# Shaping a minibinder against an acyl-homoserine-lactone synthase

Our target is an acyl-homoserine-lactone synthase from Tepidicaulis.

Target sequence: MLDYVTRGLHLIPGSPLDEYHQLRYKLYIEQEGWDVPHIDGREYDQFDTPKASYLLCRNDETGRVIGGVRILRTTDPYMLKDIWPDMLDIPAPEAEDIWEGSRFHADPGLAPEDRRKALQELSAGLYELTYRFGVNKLFFVMPPRLAKSWFDSGLPFEMLGSEKHFNTGPAVAGWLLCTLEARELAHAFYGRTPEIHGLEEALEAAA

Starting binder: MDYFDSFSPEQLREIKKTLKKYLGIDDLDPEDDNFTEEDFEANYDPMEELDGSVYLKMIQELLKIVLKR

Predicted structure:
């Protein structure tokens, strides 16, 4: 099941949002060895503010968070513009219909089938979310391997710069084209239209 | 879940001190035990004047208080 979390204070231990920050630590600090800000088994950065929103995937039986993605609006501070504008062949956009996604992952402790299904649910949720908010493009900075996975699945992705080498490995900037066809493909890969808790409340708040 | 209901009075005072320090909320009195989460929301809009680096430092300090370190 998916939860769309907006305007959260990142402070309640054991909350779904806190569980997501603990999963980021497990993947990026413990498994991948990234040299990024963290405290007491949680990974945060300067973009984890009330301006951020999050799409969280929870296990249907346990209710525990098993994956997620952070969403920043390009009209707010975001990673590509503020940290890596030189990754782009274009000026960093600032538009209501363009968002940035980051920290997209599932629990590295899941069995491969379960991890794949969580990522499929999150992807279907992203295309549903962008459809409902009228978002046309979703930026990511991602490993080339993940970009290739999107291309191989038939989901439209456009590279916006060359690969850059970081201490954490190669990365590329690009955007997902949030078309109706892409949404239908992502729903088909997951097997249904995802249900997103908190979406209607967030849409009303944005109106 | 209300943040203020999740904490002891001592933790709440430290949380309020930290919020005041980093968010610049002049009207927040950490020693006012009657100051609620609703009063905090009425006195501060973090969506308008948020420096992410300042917010990160605040979260790191708040976690030390909340996790009793």
């Amino acid at each position: 099941m998916l939860d769309y979390v907006t305007r959260g204070l990142h402070l309640i231990p054991g909350s779904p949002l806190d569980e997501y920050h603990q999963l980021r630590y497990k993947l990026y600090i413990e498994q991948e060895g990234w040299d990024v800000p963290h405290i007491d088994g949680r990974e945060y950065d300067q973009f984890d503010t009330p301006k951020a929103s999050y799409l969280l995937c929870r296990n249907d039986e346990t209710g525990r968070v098993i994956g997620g993605v952070r969403i920043l609006r390009t009209t707010d501070p975001y990673m590509l513009k503020d940290i890596w504008p030189d990754m782009l062949d274009i000026p960093a956009p600032e538009a209501e219909d363009i968002w940035e996604g980051s920290r997209f992952h599932a629990d590295p402790g899941l069995a491969p089938e379960d991890r794949r299904k969580a990522l499929q649910e999150l992807s279907a949720g992203l295309y549903e979310l962008t459809y409902r908010f009228g978002v046309n493009k979703l930026f990511f900075v991602m490993p080339p391997r993940l970009a290739k996975s999107w291309f191989d699945s038939g989901l439209p992705f456009e590279m916006l710069g060359s690969e850059k080498h970081f201490n954490t490995g190669p990365a590329v900037a690009g955007w997902l084209l949030c078309t109706l066809e892409a949404r239908e493909l992502a729903h088909a890969f997951y097997g249904r239209t995802p249900e997103i808790h908190g979406l209607e409340e967030a849409l009303e708040a944005a109106a | 879940m209300d943040y203020f209901d999740s904490f002891s009075p001592e933790q709440l005072r430290e949380i309020k001190k930290t919020l005041k320090k980093y968010l610049g909320i002049d009207d927040l009195d950490p020693e006012d035990d009657n100051f609620t989460e609703e009063d905090f929301e009425a006195n501060y809009d973090p969506m308008e004047e948020l420096d992410g680096s300042v917010y990160l430092k605040m979260i790191q300090e708040l976690l030390k208080i909340v996790l009793k370190r």

Every structure and outcome here is a computed prediction, with no experiment behind it.

## Helices 2 and 3 against the target's loops

We begin with F40Y and Q60M on the binder: probably a large improvement at the target. In helix 2, F40 has no steady partner, whereas Y40 rests against the target's L9 and L11. In helix 3, Q60 meets only the target's I39, while M60 lies along P37, H38 and I39. Methionine is flexible and nonpolar, which plausibly suits that stretch of loop.

Elsewhere, the binder's Y3 and Y44 gain hydrogen bonds to the target's backbone, and its I59 loses touch with the target's Y44. We can't divide the credit between the edits, and we carry both forward as the running best.

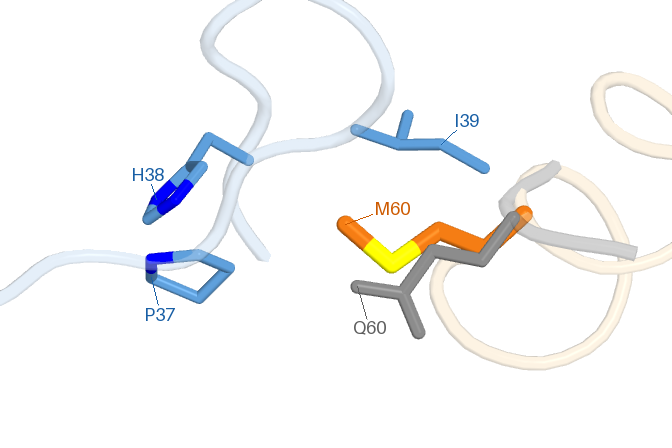
Q60M beside the target's P37, H38 and I39, with the old side chain in gray, the new one in orange and the target's residues in blue. Each close-up shows one of several predicted models, with close polar atoms joined by dashes; the text follows the consensus of the predictions, so the two can differ.

Next is Y55N, in helix 3, and predicted binding after this edit is much weaker. The binder's Y55 hydrogen-bonds to the target's H10 and leans on D48, T49 and P50. With asparagine, the model finds no convincing placement for the binder. Asparagine can form hydrogen bonds too, but it presumably lacks the reach and the broad ring face this spot calls for. We keep the tyrosine.

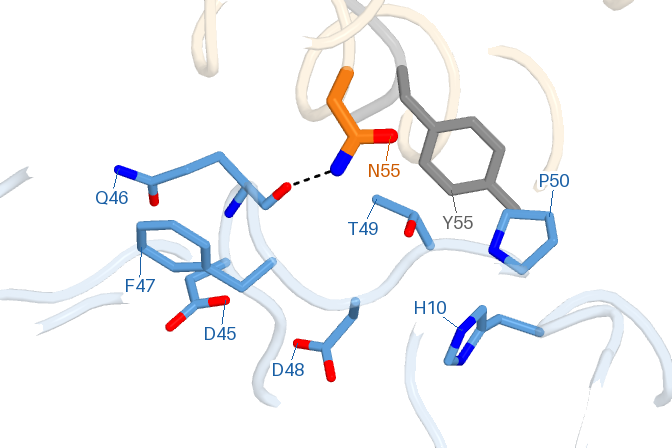
Y55N with the target's H10 and the stretch from D45 to P50.

Now we move one turn back along the helix, to G52H. Versus the running best, this variant is predicted to bind far worse. The binder's G52 only grazes the target's Q46 and T49, and with histidine there the complex has no dependable arrangement. Glycine has no side chain, so a light contact can mean that the helix passes too close to leave room for one. That is an inference, but the glycine stays.

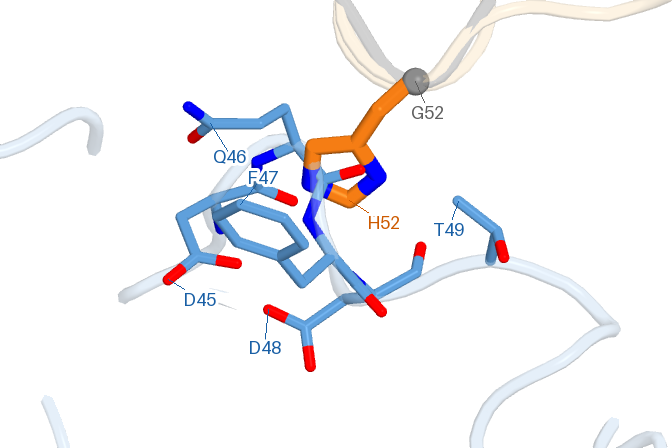
G52H, laid onto the earlier design's pose, beside the target's D45 through T49.

The next step pairs Y55A with L67G, and the modelled grip on the target loosens sharply. Alanine removes the ring that serves the target's H10 and D48 through P50. Near the end of helix 3, glycine removes the leucine that sits against the target's P13, D40 and R42, and it tends to destabilize helices as well. The binder's position becomes uncertain. Either loss could be responsible, and we take neither edit.

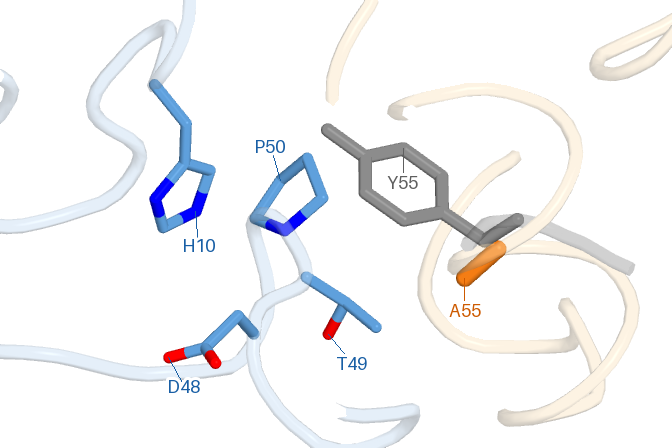
Y55A with the target's H10, D48, T49 and P50.

If the binder undergoes Y55S and V66A, its complex with the target is expected to form far less readily. Again, no reliable binding mode emerges. V66, late in helix 3, only brushes the target's L11 and P13, so suspicion falls mainly on position 55, though this pair can't prove it. Serine offers a hydroxyl, as tyrosine does, but holds it close to the backbone with no ring to cover the target. The running best stands.

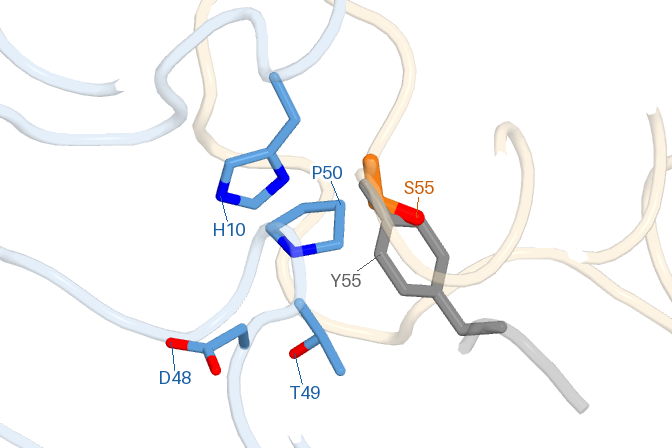
Y55S, laid onto the earlier design's pose, with the target's H10, D48, T49 and P50.

## The loop from R7 to P13 and its surroundings

Back in helix 2, we have Y40T: a probable impairment, and a large one. The binder's Y40 covers the target's L9 and L11, and with threonine the model can't settle on a complex. Threonine is short and branches near the backbone, which helices tolerate poorly, and it probably can't span those leucines. This edit comes alone, so we can say that Y40 is clearly preferred to threonine, and we keep it.

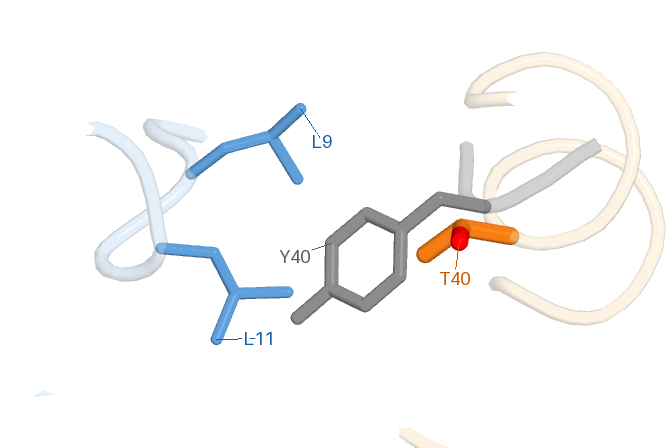
Y40T next to the target's L9 and L11.

Staying in helix 2, we try Y44R with E48D, and computed binding is much weaker. The binder's Y44 lies against the target's R7 and hydrogen-bonds to the backbone of R7, G8 and L9. Its E48 forms a salt bridge with R7 and touches P50 and K51. The variant has no trustworthy bound position. Arginine would put a positive charge beside R7, and the shorter aspartate might fall short of the salt bridge. Either could hurt, and both edits are dropped.

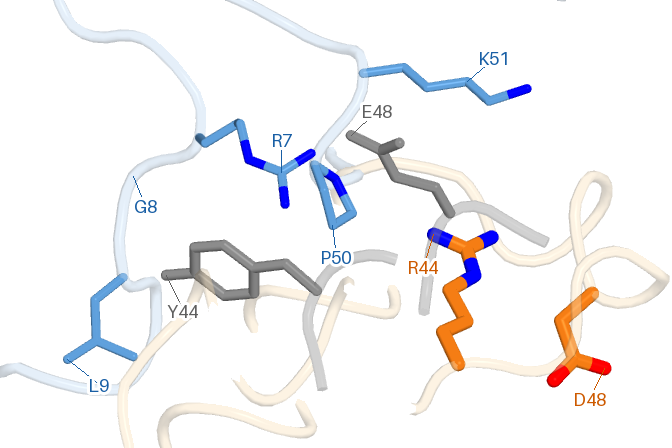
Y44R and E48D, laid onto the earlier design's pose, with the target's R7, G8, L9, P50 and K51.

Then come E37I, L62S and K64R together. Against the running best, they are predicted to bind far worse. E37, in helix 2, just skims the target's L9 and I12. In helix 3, L62 presses against the target's L11, and K64 against I39. The model can't place the variant with any assurance. Trading leucine for a small polar serine beside L11 looks costly, but nothing separates it from the other edits. We leave all three behind.

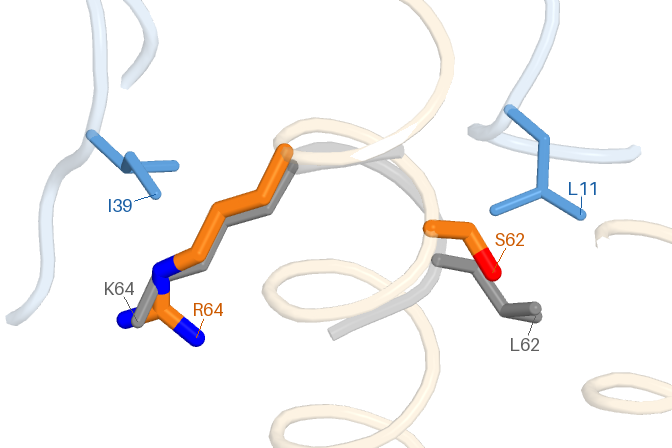
K64R and L62S with the target's L11 and I39.

With F4L, Y44W and K64Y, the predicted grip loosens greatly. F4, in the binder's opening loop, rests on the target's L11, and leucine offers less surface. Tryptophan keeps the binder's position 44 aromatic but lacks the hydroxyl that can bond to the target's backbone. Tyrosine at 64 puts a rigid ring where a flexible lysine meets the target's I39. With no credible complex to inspect, these remain possible reasons, and the running best is unchanged.

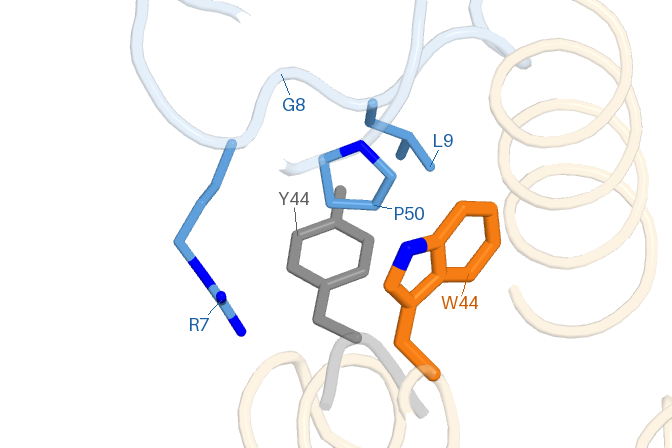
Y44W, laid onto the earlier design's pose, with the target's R7, G8, L9 and P50.

If the binder takes P9K, E37M and S53N, the complex is expected to form more readily. Position 9, in helix 1, has no lasting contact with the target before or after. M37 settles against the target's L9 and I12, which the glutamate only skimmed, and a nonpolar chain is a natural match for them. In helix 3, N53 makes fuller contact with the target's Q46 than serine did. The binder's Y44 also comes to rest against the target's L9. The gain belongs to the set, which becomes our running best.

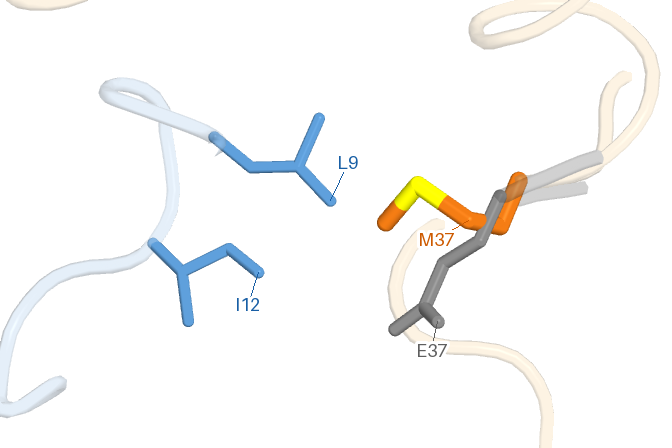
E37M beside the target's L9 and I12.

## Helix 3 and the binder's opening loop

Now G52N, I59H and M60S, all in helix 3: probably a severe impairment. Asparagine adds bulk where glycine grazes the target's Q46. Histidine puts a polar ring where isoleucine meets the target's H10 and L11, and serine gives up methionine's reach along P37, H38 and I39. The predicted complex loses any clear arrangement. We can't single out a cause from this step, and none of the edits is kept.

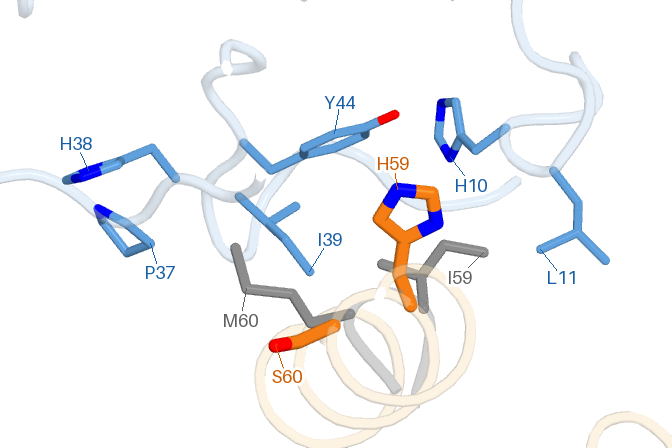
I59H and M60S, laid onto the earlier design's pose, with the target's H10, L11, P37, H38, I39 and Y44.

In the opening loop we try Y3A, and predicted binding is stronger. The binder's Y3 hydrogen-bonds to the backbone of the target's L11 and touches L11, I12 and P13, while alanine keeps only I12. But look at the neighbors: the binder's F4 now meets the target's L9 and I12, and its F7 meets I12. Removing one ring may let these others settle onto the nonpolar patch.

There are losses too. The binder's Y44 gives up its bond to the target's R7 backbone and its contact with L9, and N53 eases away from the target's Q46. Even so, Y3A joins the running best.

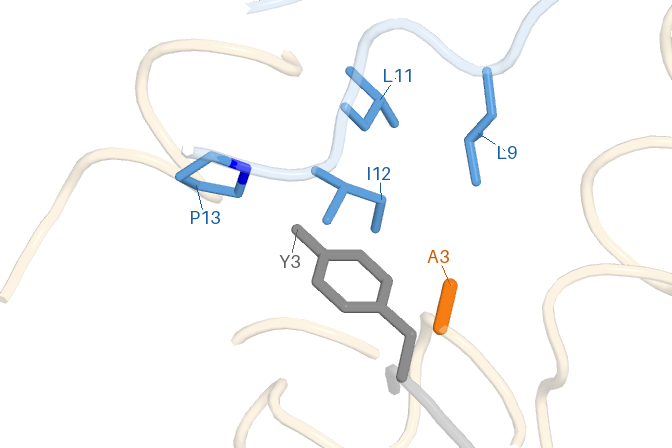
Y3A with the target's L9, L11, I12 and P13.

Next are F4L and V66I. Compared with the running best, this pair is predicted to bind far worse. The binder's F4 now lies on the target's L9 and I12, and its V66 on L11. Both edits keep a nonpolar side chain, yet the model loses its hold on where the binder sits. Shape may matter here, since leucine lacks a flat ring and isoleucine needs more room than valine. F4L has now appeared in two poor variants, though never alone. We keep F4 and V66.

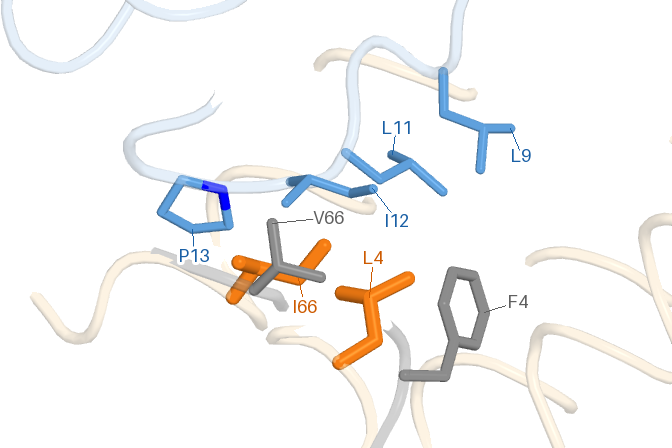
F4L and V66I with the target's L9, L11, I12 and P13.

With A3P and L67N, the modelled grip loosens. Proline keeps alanine's contact with the target's I12 and adds L9, although the binder's F4 comes off I12. At the far end, N67 only glances off the target's P13, D40 and R42, where leucine sat snugly. The binder's Y44 regains its bond to the target's R7 backbone, and I59 picks up L11. The thinner contact at 67 is a plausible cost, but the proline may contribute, and we keep neither.

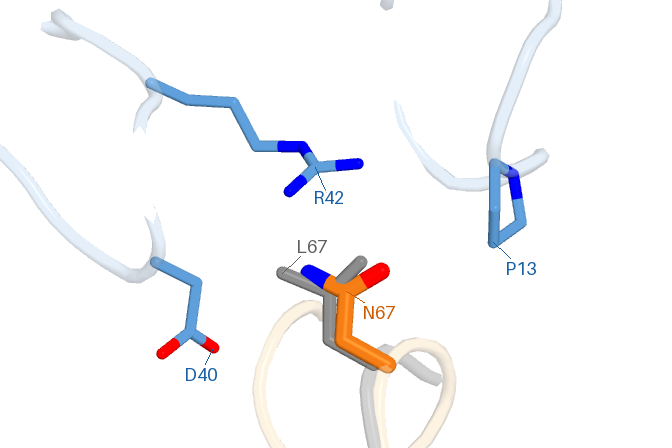
L67N beside the target's P13, D40 and R42.

## Near the target's R7 and Q46

If the binder undergoes E41R, in helix 2, the complex is expected to form less readily. E41 scarcely reaches the target's L9, whereas arginine lies against it and hydrogen-bonds to the backbone of R7. The binder's F7 also gains the target's P13, and I59 gains H10 and L11. So the contacts don't explain the result. Replacing a negative charge with a positive one near R7 may be the cost. We stay with glutamate.

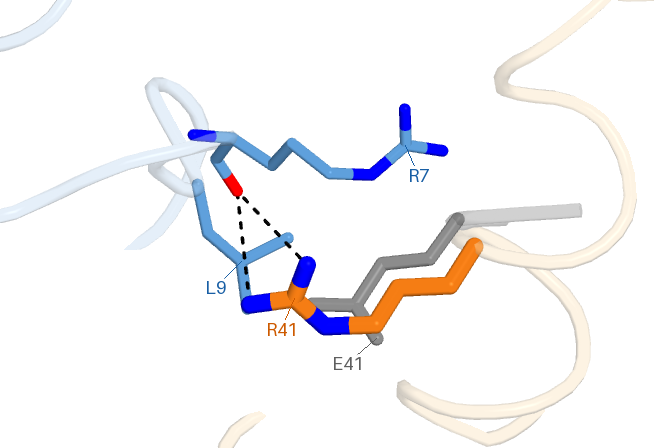
E41R with the target's R7 and L9.

Here is G52N on its own: a probable impairment, and a substantial one. Where glycine grazes the target's Q46, asparagine presses against it and hydrogen-bonds to its backbone. Meanwhile, the binder's F7 loses the target's I12, and both M37 and Y40 lose L9. The added bulk may shift the binder, buying a local bond at the expense of nonpolar contact elsewhere. That would fit the histidine result too, and we keep glycine.

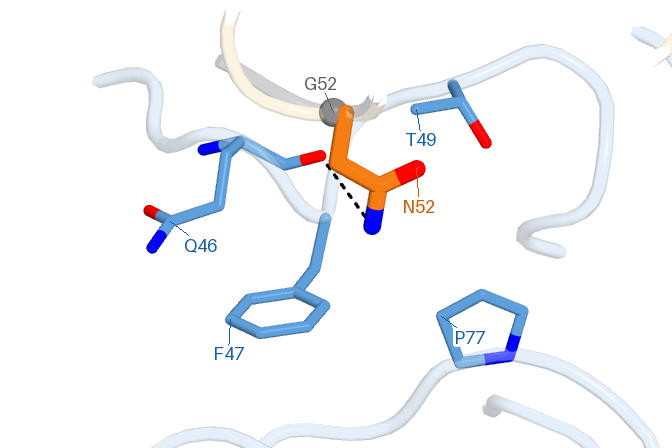
G52N with the target's Q46, F47, T49 and P77.

## The whole interface

The best design overall carries Y3A, P9K, E37M, F40Y, S53N and Q60M. It is predicted to bind far better than the start, with a confidently modelled interface.

Final binder: MDAFDSFSKEQLREIKKTLKKYLGIDDLDPEDDNFTMEDYEANYDPMEELDGNVYLKMIMELLKIVLKR

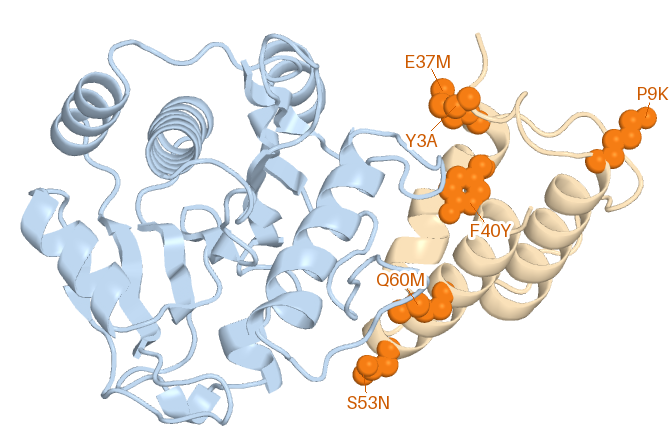
The final complex, with the target in pale blue, the binder in pale orange and the side chains that differ from the start as orange spheres.

So what does this target want? The predictions favor nonpolar cover for its L9, L11 and I12, supplied by the binder's F4, F7, M37, Y40, L62, L63 and V66, with a small alanine at position 3. Around the target's R7, they favor the binder's Y44, which bonds to the G8 backbone, and the acidic D45 and E48, which form salt bridges to R7.

Along helix 3, they favor tyrosine at 55 against the target's D48 through P50, and glycine at 52. The binder's L56 and M60 provide nonpolar contact around the target's P37, and its L67 lies against P13, D40 and R42.

The clearest warnings come from single edits: avoid shrinking the binder's Y40 or Y55, enlarging G52, or putting arginine at 41. Preferences drawn from combined edits are less certain. And in these predictions, an extra hydrogen bond is a poor trade when it comes with less cover for the target's nonpolar loop.